# Substitutions in a minibinder against a Bacillaceae DUF3168 domain-containing protein

Target sequence: MNKVIEIRKAIQSAIKEAHPNVHFENAPDDAAYPYIVYNLPDSLNNGTLENFVLEVDGWDHPDNGDSTALEMMMDTVDKAMNRKTFVIAPDLFFTIYRDSRETITEKDKRLKHRRYTYQARTYGE

Starting binder, 63 residues: DKELIEELKRAIEAVERILETGEESPDVIVIFGEPPANPAEERKQLEKALKFLKTLLERAEKQ

The two are predicted to dock like this:
Amino acid sequence: MNKVIEIRKAIQSAIKEAHPNVHFENAPDDAAYPYIVYNLPDSLNNGTLENFVLEVDGWDHPDNGDSTALEMMMDTVDKAMNRKTFVIAPDLFFTIYRDSRETITEKDKRLKHRRYTYQARTYGE
Amino acid sequence: DKELIEELKRAIEAVERILETGEESPDVIVIFGEPPANPAEERKQLEKALKFLKTLLERAEKQ
């Protein structure tokens, strides 16, 4: 079992249940708005615990500049992941907690961007 | 770690519930690293997961 791949698959599944347009690392140039991009940019291992940073970015490009749909999407995705416990049978266990949320301002004022950052803590061999 | 102990207890209860009744539990997502080929293999993987989680709980409670 590859731990990183299994964790990524579980996260993909959890986000996908909340929103259909989900991409790992990069969205295609023609990705339909609103969409989610998630990344696992970093981890720290202290011998018995490996802690992954999970970044979940939401993007929308509303014609009227209204970010309400993006905020609702991010909330739905957050409810699917925050404070959840994952058991990947037979021998992997991890938990996800939200660390922070951030509005990222883009040059195009109608391009809306939010980043939620999570800690995914793993316990396993 | 008090939070880890509670998370492990919830995970154990969730796996036990699947083994006993087949029902899912809220806030605990149980999946398979390798999809089981049949119900007997599914049960075997869940029993291994339960043993693994109980081992983690015992270690956490001793610290």

The site centers on the target's strand residues Thr85 to Tyr97. The binder's strand pairs backbone to backbone with target Thr85, Val87 and Ala89, while its two helices cover target Pro90 and Phe93. All structures and binding effects here are computed, not measured. Each mutant is compared with the template, the best design so far, and residues are the binder's unless marked as the target's.

## p.Asp27Tyr/p.Ile29Gln/p.Val30Trp/p.Ile31Met

Problem: What follows from rewriting the strand and the loop before it?

Solution: The mutant is predicted to be strongly deleterious, and no reliable complex emerges. In the template, Ile29, Val30 and Ile31 rest on target Phe86, Val87 and Ile88, and Asp27 pairs with target Lys84. Losing three strand-favoring side chains together may undermine the pairing.

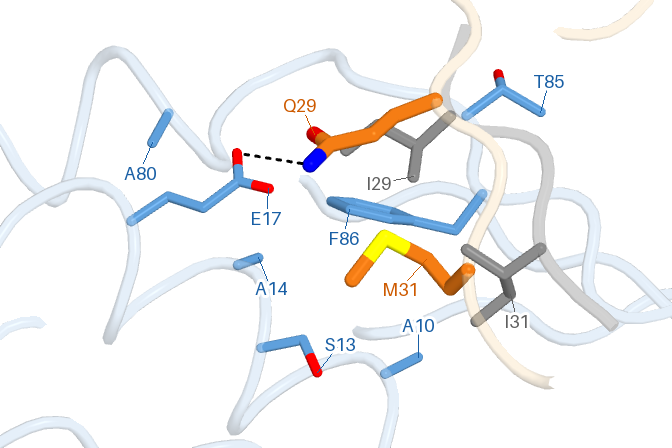
The p.Ile31Met/p.Ile29Gln sites near target Ala10, Thr85 and Phe86, with old side chains gray, new ones orange and target residues blue. In every panel, a dashed line is a polar contact in that particular model; only those that persist from model to model count as bonds in the text.

## p.Ala11Ser/p.Val15Pro/p.Leu53Tyr

Problem: How do these changes to both helices fare?

Solution: They are computed to be highly unfavorable, leaving the binding mode uncertain. Ala11 and Leu53 originally touch target Phe93. Added hydroxyls may suit that greasy patch poorly, and proline could break the first helix.

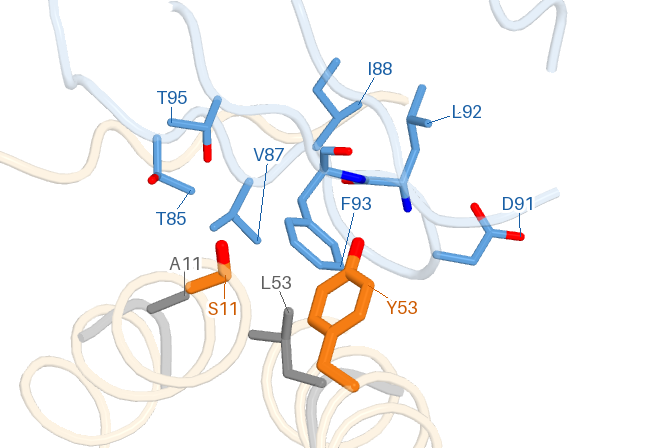
The p.Leu53Tyr/p.Ala11Ser sites with target Val87 and Phe93.

## p.Ile31Val/p.Lys48Arg/p.Ala49Met

Problem: What do a shorter strand residue and two larger second-helix residues do?

Solution: The predicted effect is neutral, so the template stays. Met49 adds contact with target Val87, and Arg48 still lies on target Pro90. Val31 keeps its backbone bonds but leaves target Ala10. Gains and losses may cancel.

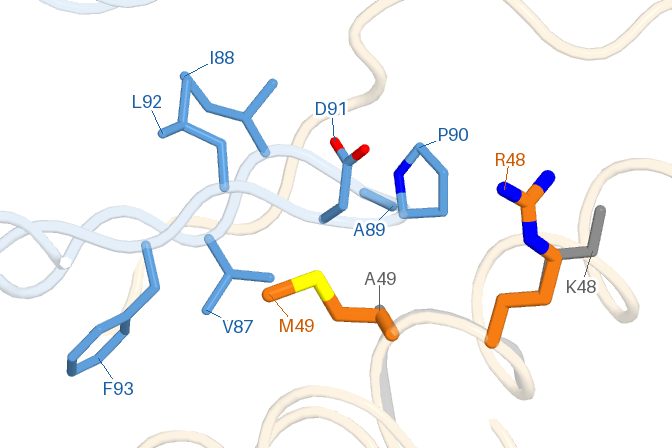
The p.Ala49Met/p.Lys48Arg sites with target Val87, Ala89 and Pro90.

## p.Arg10Met/p.Phe52His/p.Leu53Gln

Problem: What happens when the second helix becomes more polar and the first less so?

Solution: This combination is computed to be unfavorable. His52 keeps target Asp91 but loses target Leu92, Phe93 and Gly124, and Gln53 also leaves target Phe93. Thinner hydrophobic cover is the likely cost, since position 10 has no stable contact either way.

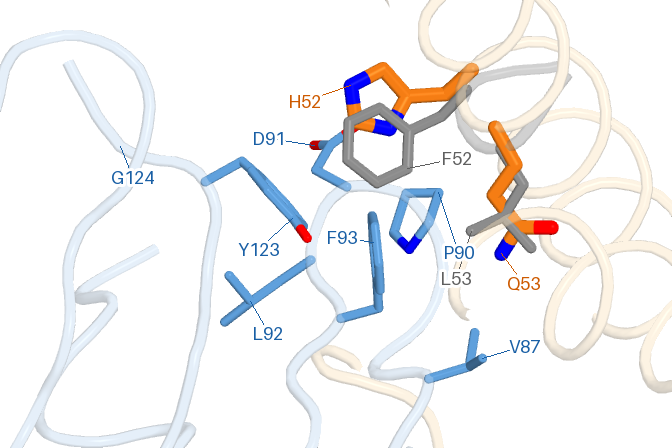
The p.Phe52His/p.Leu53Gln sites with target Asp91, Leu92 and Phe93.

## p.Ile29Asn/p.Ala49Trp/p.Leu56Glu

Problem: How does the interface respond to an amide, a large ring and an acid?

Solution: A strongly deleterious effect is predicted, with no dependable docking. Ile29 and Leu56 had packed against target Phe86 and Phe93, which probably prefer nonpolar partners. Trp49 might also crowd target Pro90.

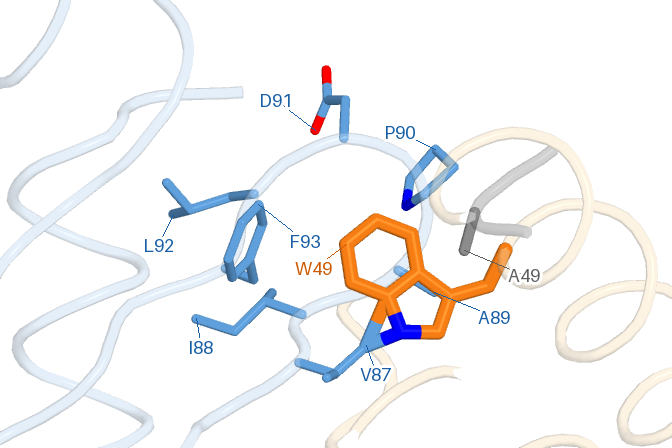
The p.Ala49Trp site with target Ala89 and Pro90.

## p.Ile31Thr/p.Lys48Arg/p.Ala49Arg

Problem: What comes of a hydroxyl on the strand and adjacent arginines in the second helix?

Solution: The mutant is predicted to be deleterious. Arg48 forms a salt bridge with target Asp91, but Arg49 lies against nonpolar target Val87 and Ala89. Thr31 and Gly33 lose their backbone bonds to target Ala89, suggesting that the strand pairing frays.

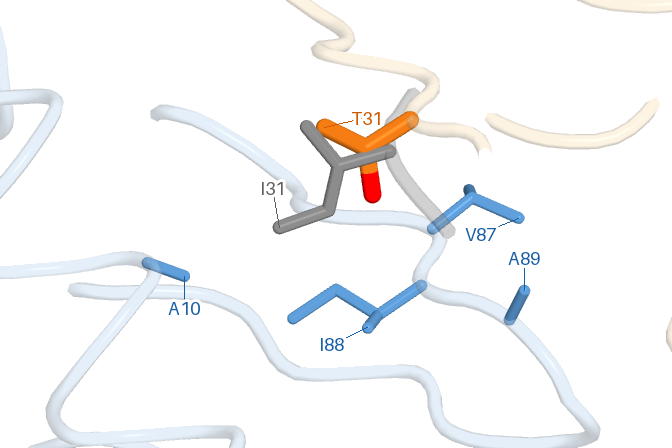
The p.Ile31Thr site with target Ala10, Ile88 and Ala89.

## p.Leu4Pro/p.Glu6Arg/p.Asp27Gly/p.Gly33Ala

Problem: What do changes near the N-terminus and at both ends of the strand bring?

Solution: The set is computed to be favorable and becomes the template. Pro4 retains target Tyr123 and adds target Phe93, while Ala33 gains packing on target Glu6. Gly27 gives up the salt bridge to target Lys84 but keeps its backbone bond, and Arg6 has no steady partner. The added packing may help, though no substitution is tested alone.

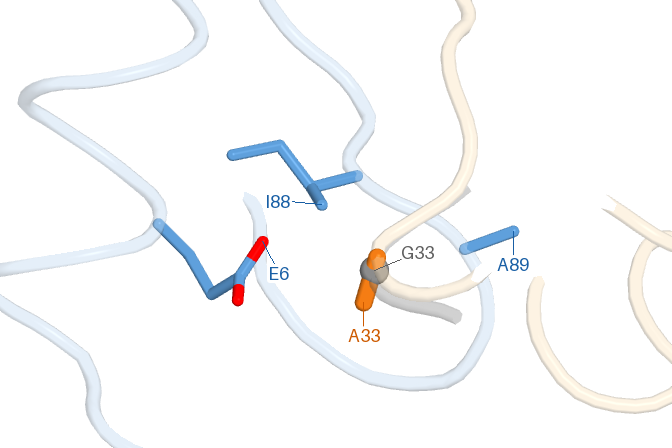
The p.Gly33Ala site with target Glu6, Ile88 and Ala89.

## p.Glu3Arg/p.Ile31Ala/p.Ala49Leu

Problem: What if position 31 shrinks, position 49 grows and an N-terminal charge reverses?

Solution: The prediction is beneficial, and all three substitutions carry forward. Leu49 gains hydrophobic contact with target Val87, though its backbone bond to target Pro90 goes. Ala31 maintains strand pairing without packing on target Ala10 or Ile88. Arg3 makes no lasting contact, and Glu7 now reaches target Phe93. Leucine plausibly fills spare room, but the credit is shared.

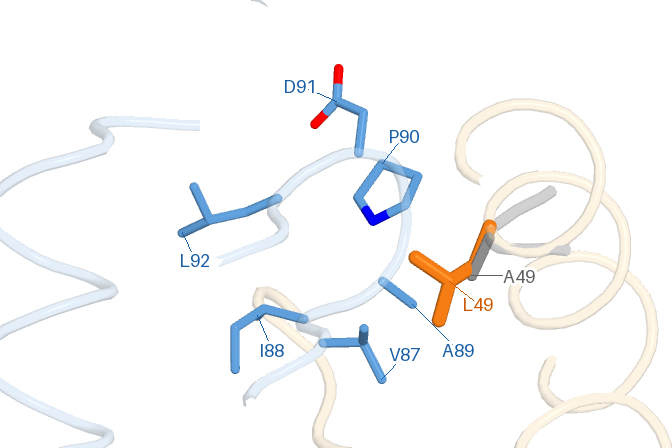
The p.Ala49Leu site with target Val87, Ala89 and Pro90.

## p.Leu8Tyr/p.Ile29Ala/p.Ala33Met/p.Arg59Phe

Problem: What results from bulk in both helices and a loop, with a trimmed strand?

Solution: The result is computed to be very unfavorable. Met33 adds target Ile88, Pro90 and Leu92, Tyr8 adds target Tyr123, Ala29 retains its contacts and Phe59 has no steady partner. However, Val30 leaves target Val87 and Leu56 leaves target Phe93, so the bulk may disturb existing packing.

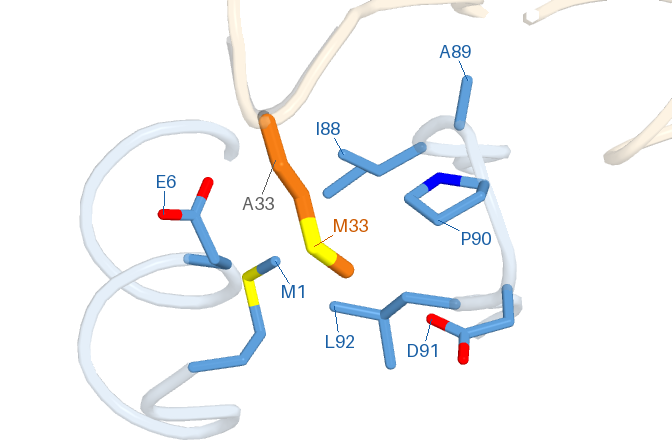
The p.Ala33Met site with target Glu6, Ile88, Pro90 and Leu92.

## p.Glu7Arg/p.Phe32Val/p.Ala33Leu/p.Gln45Lys

Problem: How do positive charges in the helices combine with a reshaped strand end?

Solution: They are predicted to be severely deleterious, and the binder cannot be placed with confidence. Glu7 had hydrogen-bonded to target Tyr97, and Phe32 had covered target Ala89. Arginine may not replace that acid, and Leu33 may be too large.

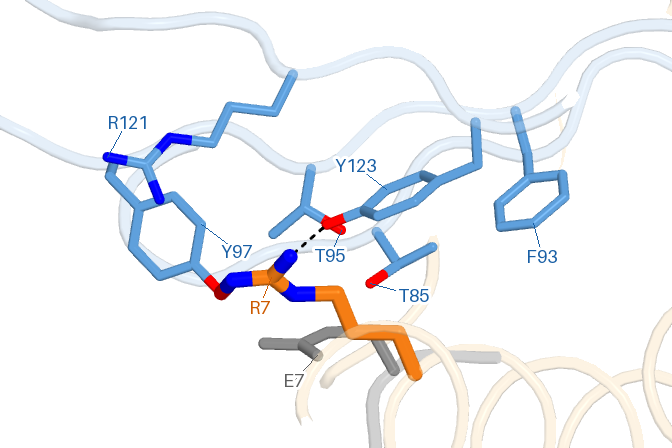
The p.Glu7Arg site with target Thr95, Tyr97 and Arg121.

## p.Leu8Tyr/p.Phe32Tyr/p.Leu49Asn/p.Arg59Gln

Problem: What is the effect of two tyrosines and two amides?

Solution: The computed effect is strongly unfavorable. Asn49 hydrogen-bonds to the backbone of target Pro90, but both it and Leu53 lose target Val87. Tyr8 again adds target Tyr123, Tyr32 keeps target Ala89 and Gln59 lacks steady contact. Polar bonds apparently fail to repay the lost packing.

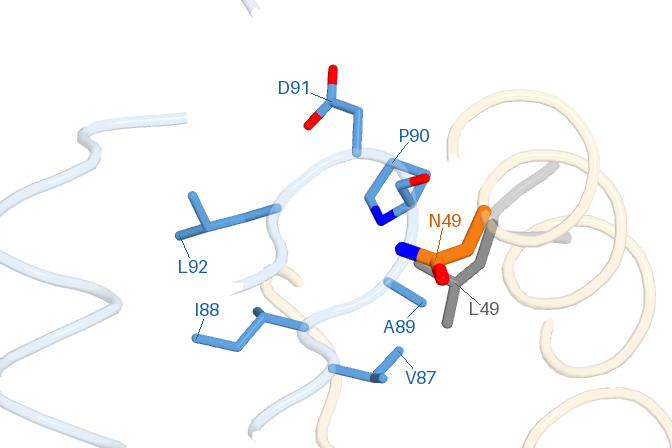
The p.Leu49Asn site with target Val87 and Pro90.

## p.Ala31Ile/p.Gln45Glu/p.Phe52Gln

Problem: What if isoleucine returns to the strand while the second helix gains polarity?

Solution: This mutant is predicted to be markedly deleterious. Ile31 regains target Ala10 and Ile88, and Glu45 only grazes target Pro90. Gln52 loses target Leu92. Because isoleucine served in earlier templates, the missing aromatic ring is the likelier cause.

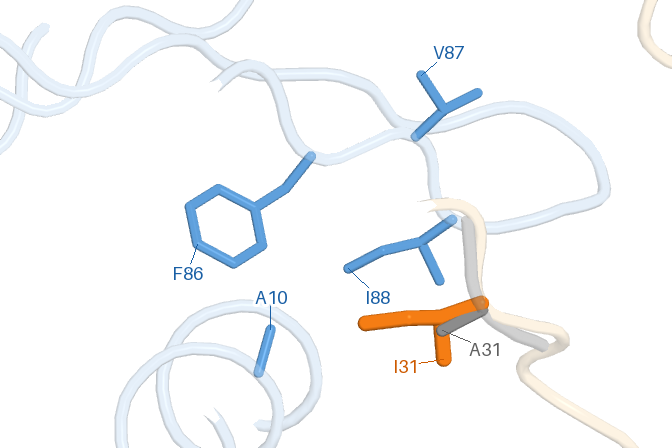
The p.Ala31Ile site with target Ala10 and Ile88.

## p.Pro4Gly/p.Arg6Glu/p.Val28Ala/p.Leu53Glu

Problem: Where do two smaller residues and two acids lead?

Solution: The outcome is computed to be highly unfavorable, and the binder shifts position. Gly4 trades packing on target Phe93 and Tyr123 for a backbone bond, Glu53 loses target Val87, and Glu7 loses its partners. Positions 6 and 28 contribute little contact. Charge beside target Phe93 and a looser N-terminus may both matter.

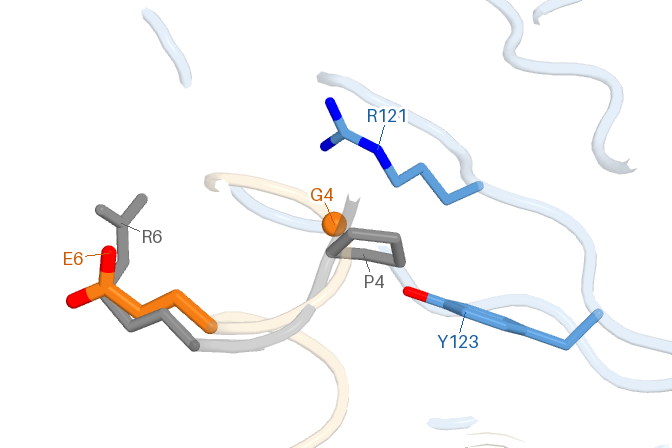
The p.Pro4Gly/p.Arg6Glu sites with target Arg121 and Tyr123, the old binder overlaid on the new pose.

## p.Gly27Trp/p.Phe52Lys/p.Leu53Trp

Problem: How do tryptophans in the loop and second helix fare alongside a lysine?

Solution: Together they are predicted to be strongly deleterious. Lys52 forms a salt bridge with target Asp91 but releases target Leu92, which Trp53 picks up. Trp27 adds nothing. Pro4, Glu7 and Ala11 all leave target Phe93, perhaps because Trp53 crowds the first helix.

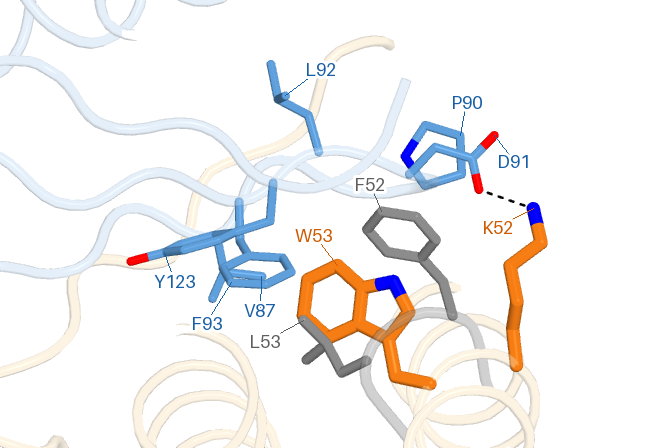
The p.Leu53Trp/p.Phe52Lys sites with target Asp91, Leu92 and Phe93.

## p.Leu8His/p.Leu49Phe/p.Leu53Met

Problem: What happens when three helical leucines are exchanged?

Solution: The exchange is predicted to be neutral, and the template is kept. Phe49 adds target Phe93, His8 adds target Tyr123, and Met53 keeps target Phe93 but loses target Val87. Hydrophobic cover seems simply redistributed. Pro4 and Glu7 leave target Phe93 here too, so those losses alone need not be costly.

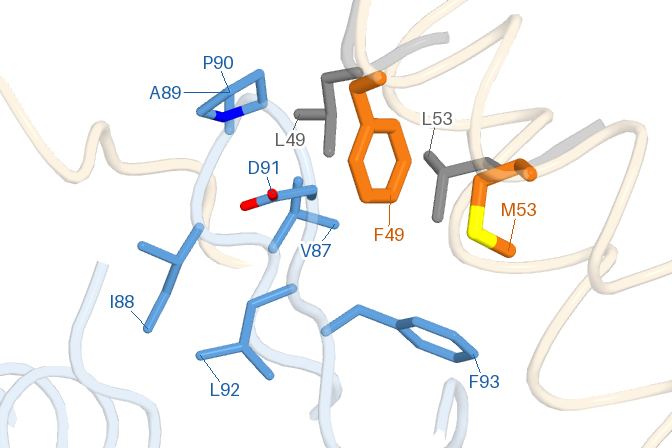
The p.Leu49Phe/p.Leu53Met sites with target Val87, Pro90 and Phe93.

## p.Val28Ile/p.Ile29Val/p.Leu49Phe/p.Phe52Asn

Problem: How does Phe49 fare with Asn52 and conservative strand changes?

Solution: This grouping is computed to be very unfavorable. Ile28 gains target Val87, Val29 gains target Lys84, and Phe49 spreads onto target Ile88 and Asp91. Asn52 replaces packing on target Asp91 and Leu92 with a hydrogen bond to target Pro90. Since Phe49 was tolerated before, suspicion falls on Asn52.

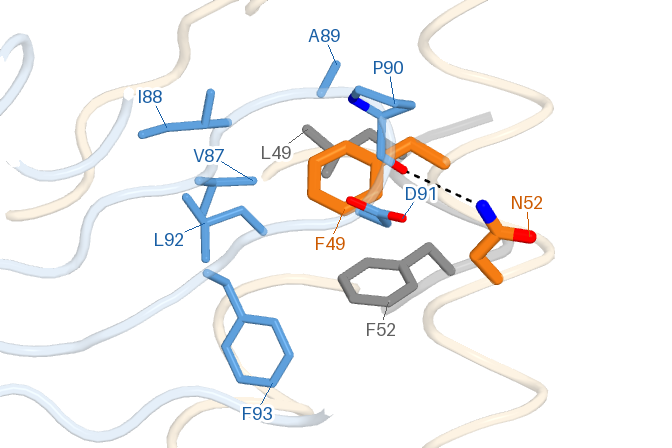
The p.Leu49Phe/p.Phe52Asn sites with target Pro90, Asp91 and Leu92.

## p.Glu7Asp/p.Phe52Trp/p.Leu56Ile

Problem: What do chemically similar replacements in the helices achieve?

Solution: Their predicted effect is deleterious. Asp7 adds a hydrogen bond to target Thr95, and Trp52 reaches target Phe93, which Ile56 loses. The contacts do not clearly explain the decline.

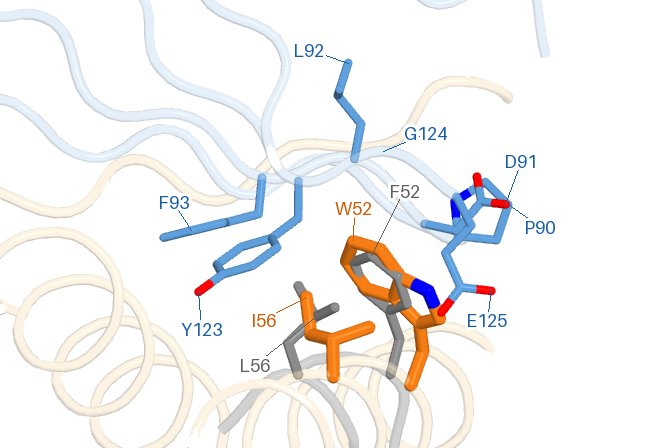
The p.Phe52Trp/p.Leu56Ile sites with target Leu92, Phe93 and Tyr123.

## p.Glu7Pro/p.Leu8Ala/p.Leu49Trp

Problem: What follows from a leaner first helix and a bulkier second?

Solution: The mutant is computed to be strongly unfavorable. Pro7 loses the hydrogen bond to target Tyr97 and may distort its helix, while Ala8 still touches target Phe93. Trp49 also reaches that residue, but Leu53 leaves target Val87 and Leu56 leaves target Phe93, suggesting crowding.

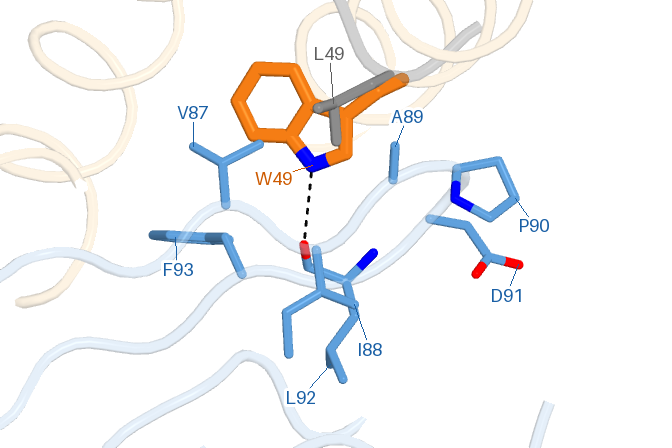
The p.Leu49Trp site with target Val87, Leu92 and Phe93.

## p.Gly27Trp/p.Ile29Met/p.Lys48Met/p.Phe52Arg

Problem: How do a loop tryptophan, two methionines and an arginine perform?

Solution: A large deleterious effect is predicted. Trp27 and Met29 merely preserve existing contacts, Met48 hardly reaches target Pro90, and Arg52 loses target Leu92. Reduced packing along this stretch probably contributes.

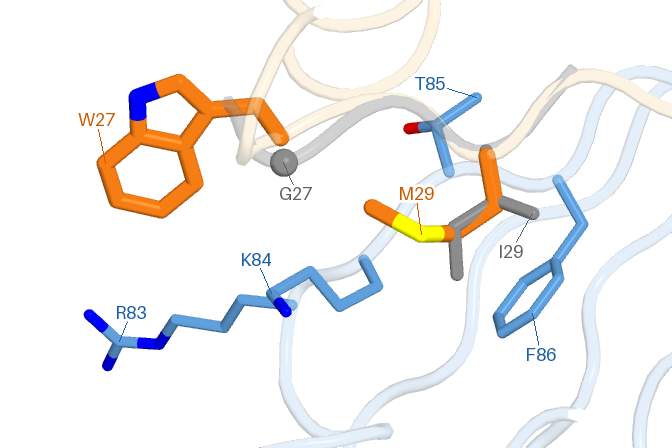
The p.Ile29Met/p.Gly27Trp sites with target Lys84, Thr85 and Phe86.

## The resulting design

The best design carries p.Glu3Arg/p.Leu4Pro/p.Glu6Arg/p.Asp27Gly/p.Ile31Ala/p.Gly33Ala/p.Ala49Leu. It is computed to be far more favorable than the start, with a confidently modelled interface.

Final sequence: DKRPIRELKRAIEAVERILETGEESPGVIVAFAEPPANPAEERKQLEKLLKFLKTLLERAEKQ

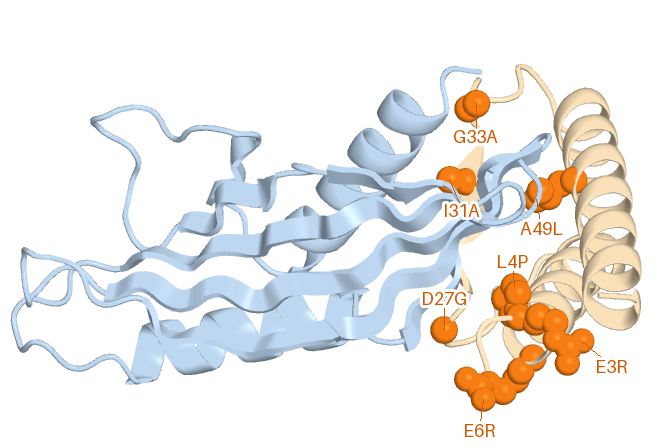
The whole final complex, with the target pale blue, the binder pale orange and side chains differing from the start as orange spheres.

## What this target wants

The predictions favor a strand whose backbone, at positions 27, 29, 31 and 33, pairs with target Thr85, Val87 and Ala89. Ile29, Val30 and Phe32 supply nonpolar packing, and alanine suffices at 31 and 33.

They also favor hydrophobic cover from the helices: Pro4, Leu8, Ala11, Leu53 and Leu56 around target Phe93, Leu49 over target Val87 and Pro90, and Phe52 against target Asp91 and Leu92. Glu7 provides a hydrogen bond to target Tyr97.

Every mutant replacing Phe52 is predicted to be deleterious. The models also argue against polar or charged residues at 49, 53 and 56, tryptophan at 49 or 53, long side chains at 33, proline within the first helix, and trading packing for a salt bridge to target Asp91. These preferences are inferences, since substitutions are always tested in groups.